A binder for ribosome-binding factor A from Atribacterota faces a chemically mixed site. Along one helix, branched hydrocarbon side chains lie beside charged and polar ones, and the neighbouring strands present aromatic rings and backbone groups. The problem is to cover the nonpolar surface while finding partners for any polar groups that lose their water.

The target sequence: MKSYRSQRLAELIKREIATMVLSDAADPRIKRMTITHVNITPDLKIARIFVTFPGNKNEVEESFQALLKASRFIRSHISQNIRIRYMPEIEFIYDTSLEKAYQVIDLINQIGRKNGS

The starting minibinder, 63 residues in three helices: GPTFADALQEIYRKIAKLTKAQKREMRDAVRQLTADDLADGGLGGSAEYNAEMRAEIEAVLNQ

The two are predicted to dock like this:
């Protein structure tokens, strides 16, 4: 079970990044980001932020690379706007759960075609 | 656009049409797919998160 402190911090981080992304100053490649999940290590030292982007493979890669390049500025923004004693390191992770679910759907379709046709 | 929950419901629908033998084949294939993802240190994220995600997919396949 996640601690109350880690759950609350994850919610605050998610909210602050969403606010920053909606600002007029946000990099256009990052503005379409969706945060699906925030996981914080029990020692509160690392915040893993899971994200998706719309678009084709090339557009997604470009957006994710832009996000990685902005990570220091995003961490600084969060640190300035959330009253916390220790700001965790930020690690952005592309969320593969939806892609994996579609790979499963594709496998089901393939197995059904082989045996049903 | 479609969500993870939407994709899980699609999986439920398609699994209902599979035979028991097809479900076993599919379960084995999904376990291999998720095991390879855990071994890949690239975009995977924490092992704990990936294991939880895989358990959700496998639970759908075992219904």

Nothing here is measured in a laboratory: both the structures and the effect of each change are computed. Each mutant is made from the best design so far, called the reference, and compared with it. Every swapped residue belongs to the binder.

## Mutant 1: Glu25Phe

Glu25, in helix 2, rests against the target's Ile111. The Glu25Phe mutant's engagement with the target likely fades sharply. No reliable bound arrangement emerges, so contacts cannot explain why a ring fares badly beside this nonpolar residue.

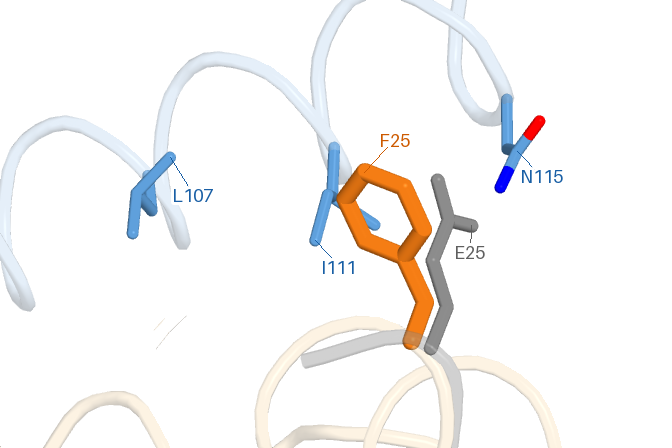
Glu25Phe is laid onto the reference pose near target Leu107, Ile111 and Asn115, with the old side chain gray, the new one orange and target residues blue. Dashes in these pictures mark polar contacts in a single prediction; the text goes by what most predictions agree on, which may be fewer bonds.

## Mutant 2: Phe4Ile/Met26Phe/Gly45Val

Phe4 in helix 1 touches target Ser97 and Ala101, Met26 in helix 2 covers Val104, Leu107, Ile108 and Ile111, and loop residue Gly45 grazes Phe50 and Ile93. Against the reference, these swaps are predicted to leave binding about unchanged, and they are not kept. Ile4 loses target Ala101, Phe26 retains the methionine's partners, and Val45 packs against the strand residues. Gains and losses may cancel.

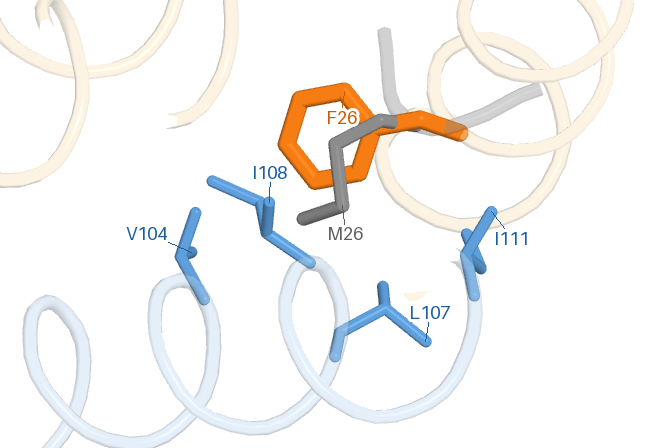
Met26Phe is shown with target Val104, Leu107, Ile108 and Ile111.

## Mutant 3: Lys23Arg

Lys23, in helix 2, has no lasting contact with the target. In the prediction, Lys23Arg performs like the reference, which stays in place. Arginine also finds no partner and preserves the charge, which probably explains the indifference.

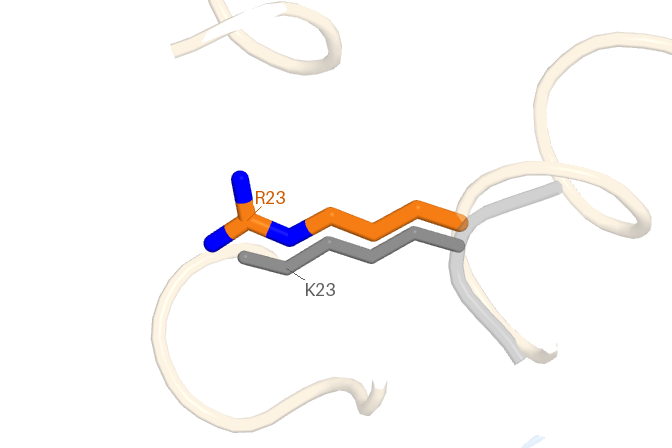
Lys23Arg is shown with the old binder laid onto the new pose and no target residue near enough to draw.

## Mutant 4: Ile11Thr/Glu25Arg/Gly45Ser

Ile11, in helix 1, nestles among target Ala101, Val104, Ile105 and Ile108; Glu25 meets Ile111, and Gly45 brushes Phe50 and Ile93. This mutant's engagement likely weakens greatly, with no dependable pose. A hydroxyl in Ile11's oily surroundings is a plausible cause, though the other swaps may contribute.

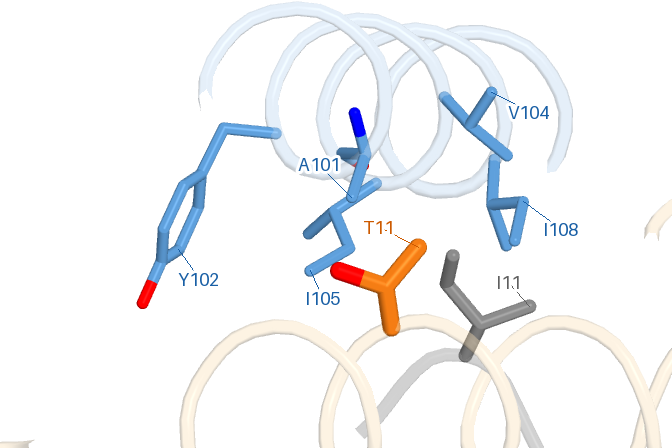
Ile11Thr is laid onto the reference pose beside target Ala101, Val104, Ile105 and Ile108.

## Mutant 5: Leu18Tyr/Met26Tyr/Leu61Glu

Loop residue Leu18 touches target Ile108, Met26 covers the surrounding nonpolar patch, and Leu61 in helix 3 has no steady partner. The swaps are predicted to make a much poorer binder, whose placement is uncertain. The tyrosines may crowd the patch, or glutamate may disturb the binder's own packing.

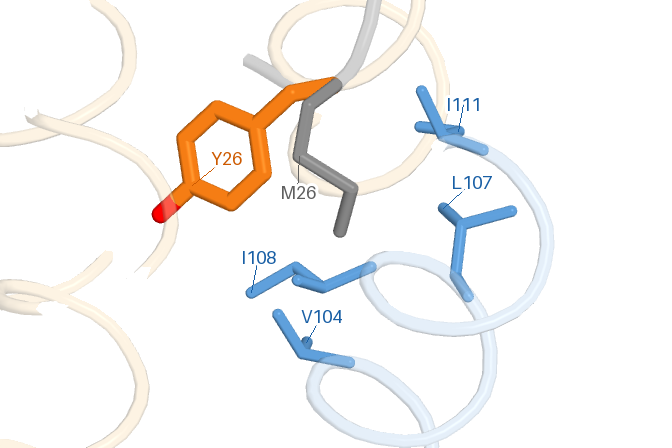
Met26Tyr is shown with target Val104, Leu107, Ile108 and Ile111.

## Mutant 6: Gln22Arg

Gln22, in helix 2, lies against target Ile111 and Asn115. As modelled, Gln22Arg underperforms the reference. No trustworthy pose shows why, but a longer, positive side chain may suit this basic end of the target helix less than a neutral amide does.

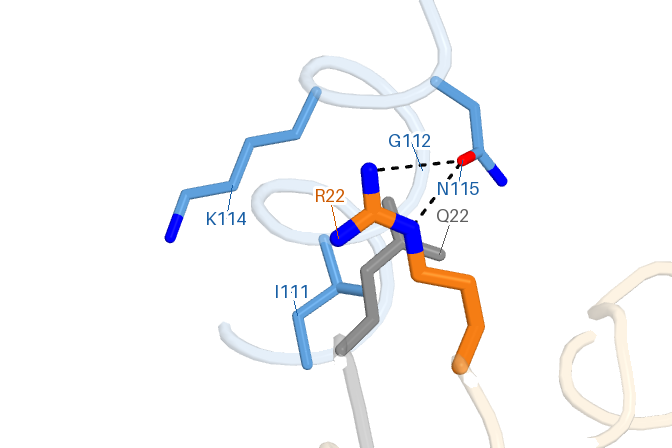
Gln22Arg is shown with target Ile111, Gly112, Lys114 and Asn115.

## Mutant 7: Thr34Asn

Thr34, in helix 2, makes no persistent target contact. The Thr34Asn mutant's engagement likely intensifies, and it becomes the reference. Asn34 has no steady partner in this model either, so direct contacts do not explain the gain.

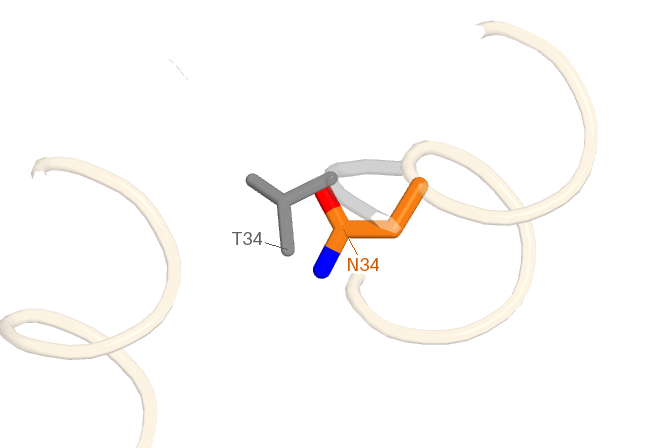
Thr34Asn is shown with no target residue close enough to draw.

## Mutant 8: Glu52Pro/Arg54Asn/Asn62Ser

Glu52, Arg54 and Asn62 sit in helix 3, none in steady contact with the target. The swaps are predicted to make a far better binder, and all are carried forward. Asn54 only skims target Ser97 and Lys100, while Pro52 and Ser62 remain unengaged.

Elsewhere, binder Ser46 gains a hydrogen bond to the backbone of target Tyr94, Leu43 reaches target Glu61, and Met53 moves from target Lys100 to His37. Helix 3 may seat better against the strands, but no single swap can be credited.

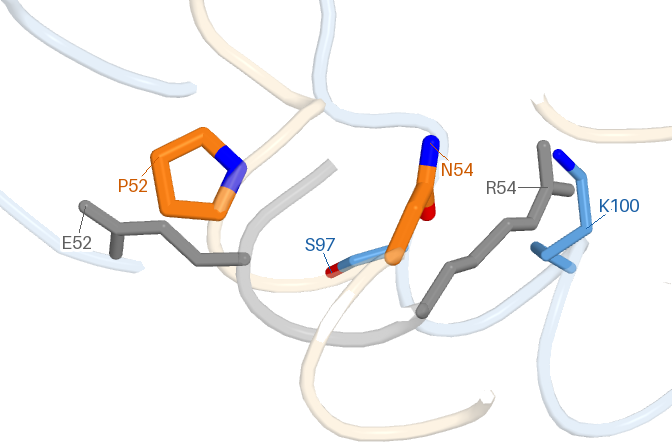
Arg54Asn and Glu52Pro are shown with target Ser97 and Lys100, the old binder laid onto the new pose.

## Mutant 9: Met26Phe/Asp37Gln/Leu61Trp

Met26 now touches target Leu107, Ile108 and Ile111, Asp37 in helix 2 forms a salt bridge with Lys100, and Leu61 grazes Val104. The mutant is computed to fall far short of the reference. Phe26 trades target Leu107 for Val104, Gln37 hydrogen-bonds to target Gln103, and Trp61 finds no partner. Losing the salt bridge, along with binder Ser46's bond to the target backbone, may account for the decline.

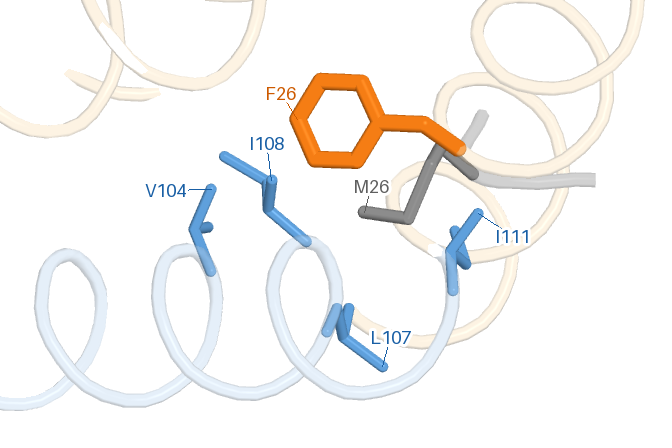
Met26Phe is shown beside target Val104, Leu107, Ile108 and Ile111.

## Mutant 10: Asn50Ile

Asn50, in helix 3, hydrogen-bonds to the backbone of target Tyr94 and Thr96 and lies against Asp95. With Asn50Ile, engagement likely drops steeply. Ile50 merely brushes target Thr96, and binder Ser46 loses its hold on Tyr94. A hydrocarbon cannot replace the amide's hydrogen bonds, so the local polar network probably unravels.

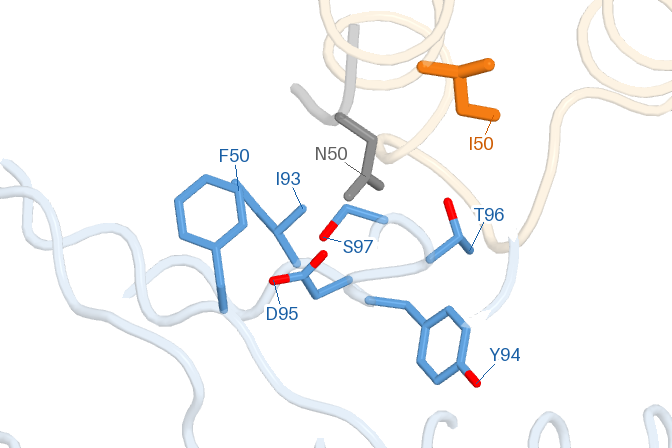
Asn50Ile is shown with target Phe50 and the stretch from Ile93 to Ser97.

## Mutant 11: Asp37Pro

Asp37 pairs its negative charge with target Lys100. Asp37Pro is predicted to leave the design a far poorer binder. Pro37 makes no steady contact, and binder Met26 slips off target Leu107 and Ile111. The missing salt bridge is a likely cause, although proline may also distort helix 2.

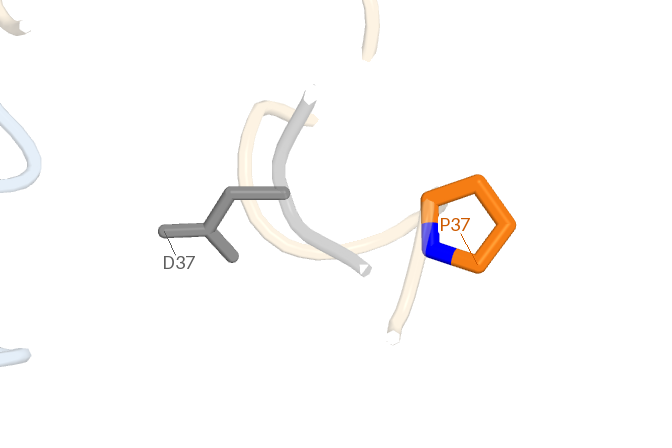
Asp37Pro is shown with the old binder laid onto the new pose and no target residue within drawing range.

## Mutant 12: Asp37Tyr/Asn50Thr/Met53Phe

Asp37 pairs with target Lys100, Asn50 bonds to the target backbone, and Met53 in helix 3 touches target His37 and Ser97. In the prediction, the mutant badly underperforms the reference. Tyr37 reaches target Thr96, Lys100 and Gln103, Thr50 hydrogen-bonds to Lys100, and Phe53 leans on Lys100 and Ala101. These contacts apparently cannot repay the lost salt bridge and backbone bonds.

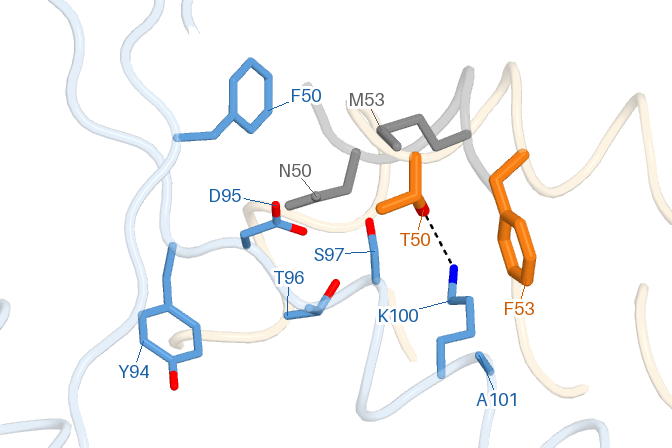
Asn50Thr and Met53Phe are shown with target residues including Tyr94, Thr96, Ser97, Lys100 and Ala101.

## Mutant 13: Val30Trp

Val30, in helix 2, touches target Val104. The Val30Trp mutant's engagement likely fades. Trp30 spans target Lys100 and Val104, but binder Ile57 loses Val104, suggesting that the large ring displaces a neighbour that already fits.

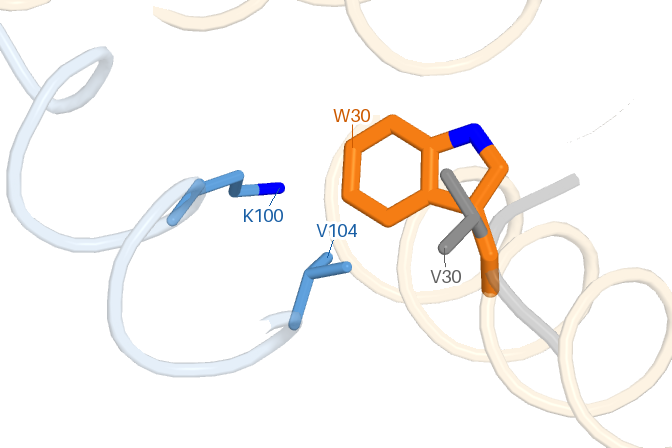
Val30Trp is shown with target Lys100 and Val104.

## Mutant 14: Val30Met/Leu33Asn/Ile57Asp

In helix 2, Val30 and Leu33 touch target Val104 and Gln103 respectively; Ile57 in helix 3 covers Lys100, Ala101 and Val104. The swaps are predicted to weaken binding severely, and no pose is reliable. Burying aspartate's charge against nonpolar surface is probably costly, though that swap is not tested alone.

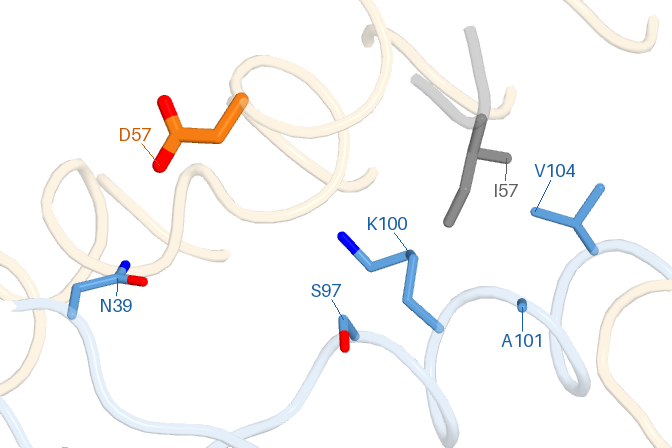
Ile57Asp is laid onto the reference pose near target Ser97, Lys100, Ala101 and Val104.

## Mutant 15: Asn34Pro/Leu43Arg/Asn54Trp

In the current reference, Asn34 hydrogen-bonds to target Lys100, loop residue Leu43 lies against Glu61, Phe64 and Tyr94, and Asn54 skims Ser97 and Lys100. The modelled mutant performs far below the reference. The binder shifts: Pro34 and Arg43 lose contact, while Trp54 settles on target Lys100, Ala101 and Val104. Binder Ser46 and Asn50 both release target Tyr94. Arginine may suit leucine's aromatic niche poorly, and tryptophan may force the shift.

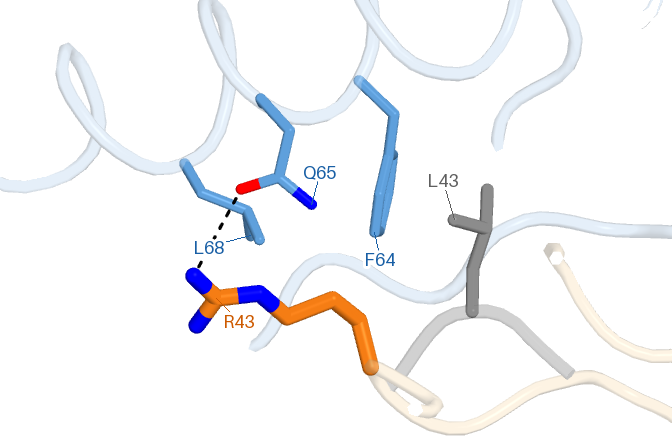
Leu43Arg is shown with target Phe64, Gln65 and Leu68, the old binder laid onto the new pose.

## Mutant 16: Met53Asp

Met53 rests on target His37 and Ser97. With Met53Asp, engagement likely falls away sharply. Asp53 keeps both partners and even hydrogen-bonds to the histidine, but it sits close to target Asp95. Repulsion between the carboxylates probably outweighs the new bond, and binder Ser46 also loses its bond to the target backbone.

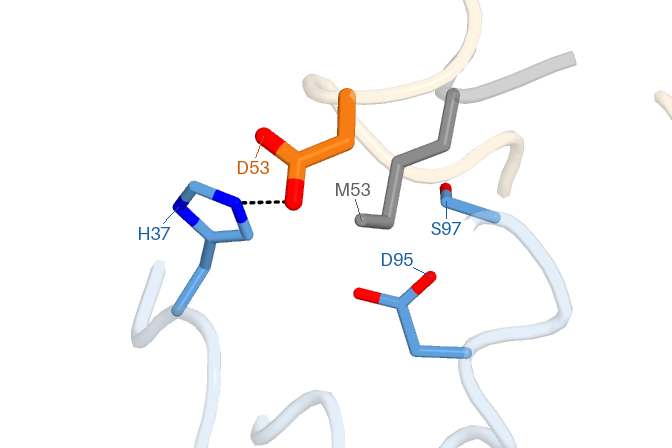
Met53Asp is shown with target His37, Asp95 and Ser97, the old binder laid onto the new pose.

## Mutant 17: Leu18Tyr/Met26Phe/Ser46Thr

Leu18 and Met26 share the patch around target Ile108, while Ser46 in helix 3 bonds to the backbone of target Tyr94. The swaps are predicted to give a much weaker binder. Tyr18 moves to target Ile111, Phe26 exchanges Leu107 for Val104, and Thr46 loses contact. Threonine keeps a hydroxyl, but its methyl group may spoil the bonding geometry; the added rings could also contribute.

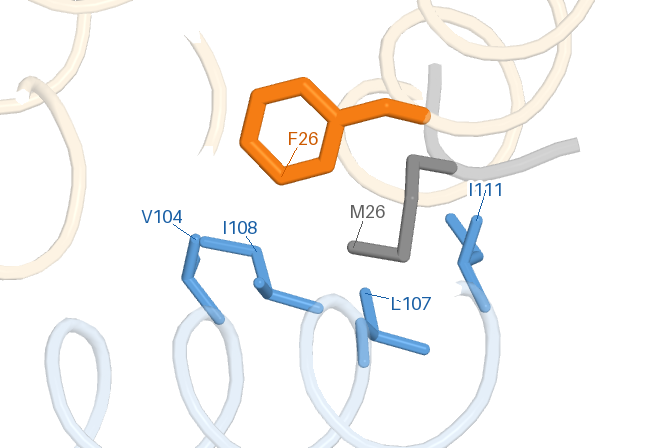
Met26Phe is shown among target Val104, Leu107, Ile108 and Ile111.

## Mutant 18: Lys23Arg/Tyr49Glu/Ile57Val

Lys23 has no steady partner, Tyr49 in helix 3 lies across target Arg48, Phe50 and Ile93, and Ile57 covers Lys100, Ala101 and Val104. The mutant is computed to trail the reference by a wide margin. Glu49 loses target Arg48, Val57 no longer reaches the target, and Arg23 remains unengaged. Since Lys23Arg alone appears neutral earlier, reduced packing at positions 49 and 57 is the likelier cause.

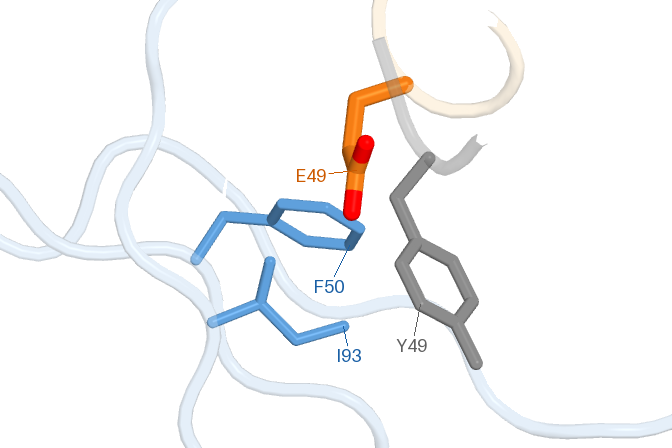
Tyr49Glu is shown with target Phe50 and Ile93, the old binder laid onto the new pose.

## Mutant 19: Lys14Val/Met26Leu/Ile57Met

Lys14, in helix 1, touches target Ile105 and Ile108 and hydrogen-bonds to Asn109. Met26 meets target Leu107, Ile108 and Ile111, and Ile57 meets Lys100, Ala101 and Val104. This mutant's engagement likely strengthens, and it becomes the reference.

Val14 and Leu26 converge on target Ile108, joined by binder Ile15, while Met57 keeps the isoleucine's partners. Binder Lys17 takes over the bond to target Asn109 and reaches Gly112. A snugger fit around the target helix may explain the gain, which belongs to the swaps as a set.

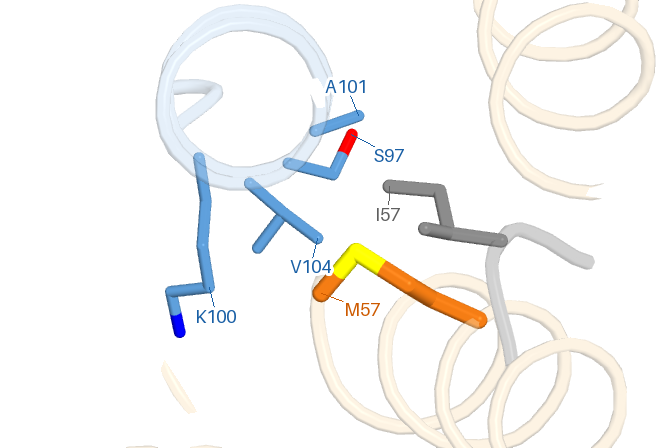
Ile57Met is shown with target Ser97, Lys100, Ala101 and Val104.

## The resulting design

Mutant 19 is the best design overall, predicted to bind far better than the start. It carries Lys14Val/Met26Leu/Thr34Asn/Glu52Pro/Arg54Asn/Ile57Met/Asn62Ser.

Its sequence: GPTFADALQEIYRVIAKLTKAQKRELRDAVRQLNADDLADGGLGGSAEYNAPMNAEMEAVLSQ

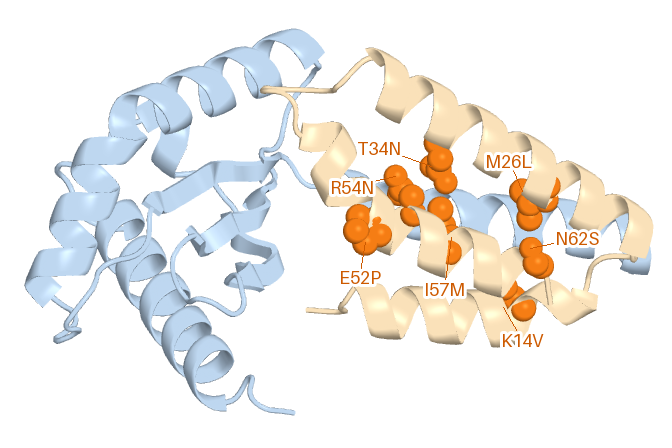
The whole final complex is shown with the target pale blue, the binder pale orange and side chains that differ from the start as orange spheres.

Along the target helix, from Ala101 to Ile111, the predictions favor aliphatic side chains at binder positions 11, 14, 15, 18, 26 and 57, with the last long enough to reach Val104. Polar residues border this patch: binder Lys17 meets target Asn109, Gln22 meets Asn115, and Asn34 and the negatively charged Asp37 meet Lys100.

At the strands, they favor binder Leu43 against target Phe64 and Tyr94, the ring of Tyr49 over target Phe50 and Ile93, and an uncharged Met53 beside target His37. Small polar side chains, Ser46 and Asn50, should pair with the target backbone around Tyr94. Single swaps support keeping binder Gln22, Glu25, Val30, Asp37, Asn50 and Met53; most other preferences rest on contacts and combined swaps.

The predictions argue against negative charge near target Asp95, large rings at binder positions 25 and 30, and trading the salt bridge or backbone hydrogen bonds for extra bulk. They also favor exploring positions with little direct contact, where swaps may change how the binder sits.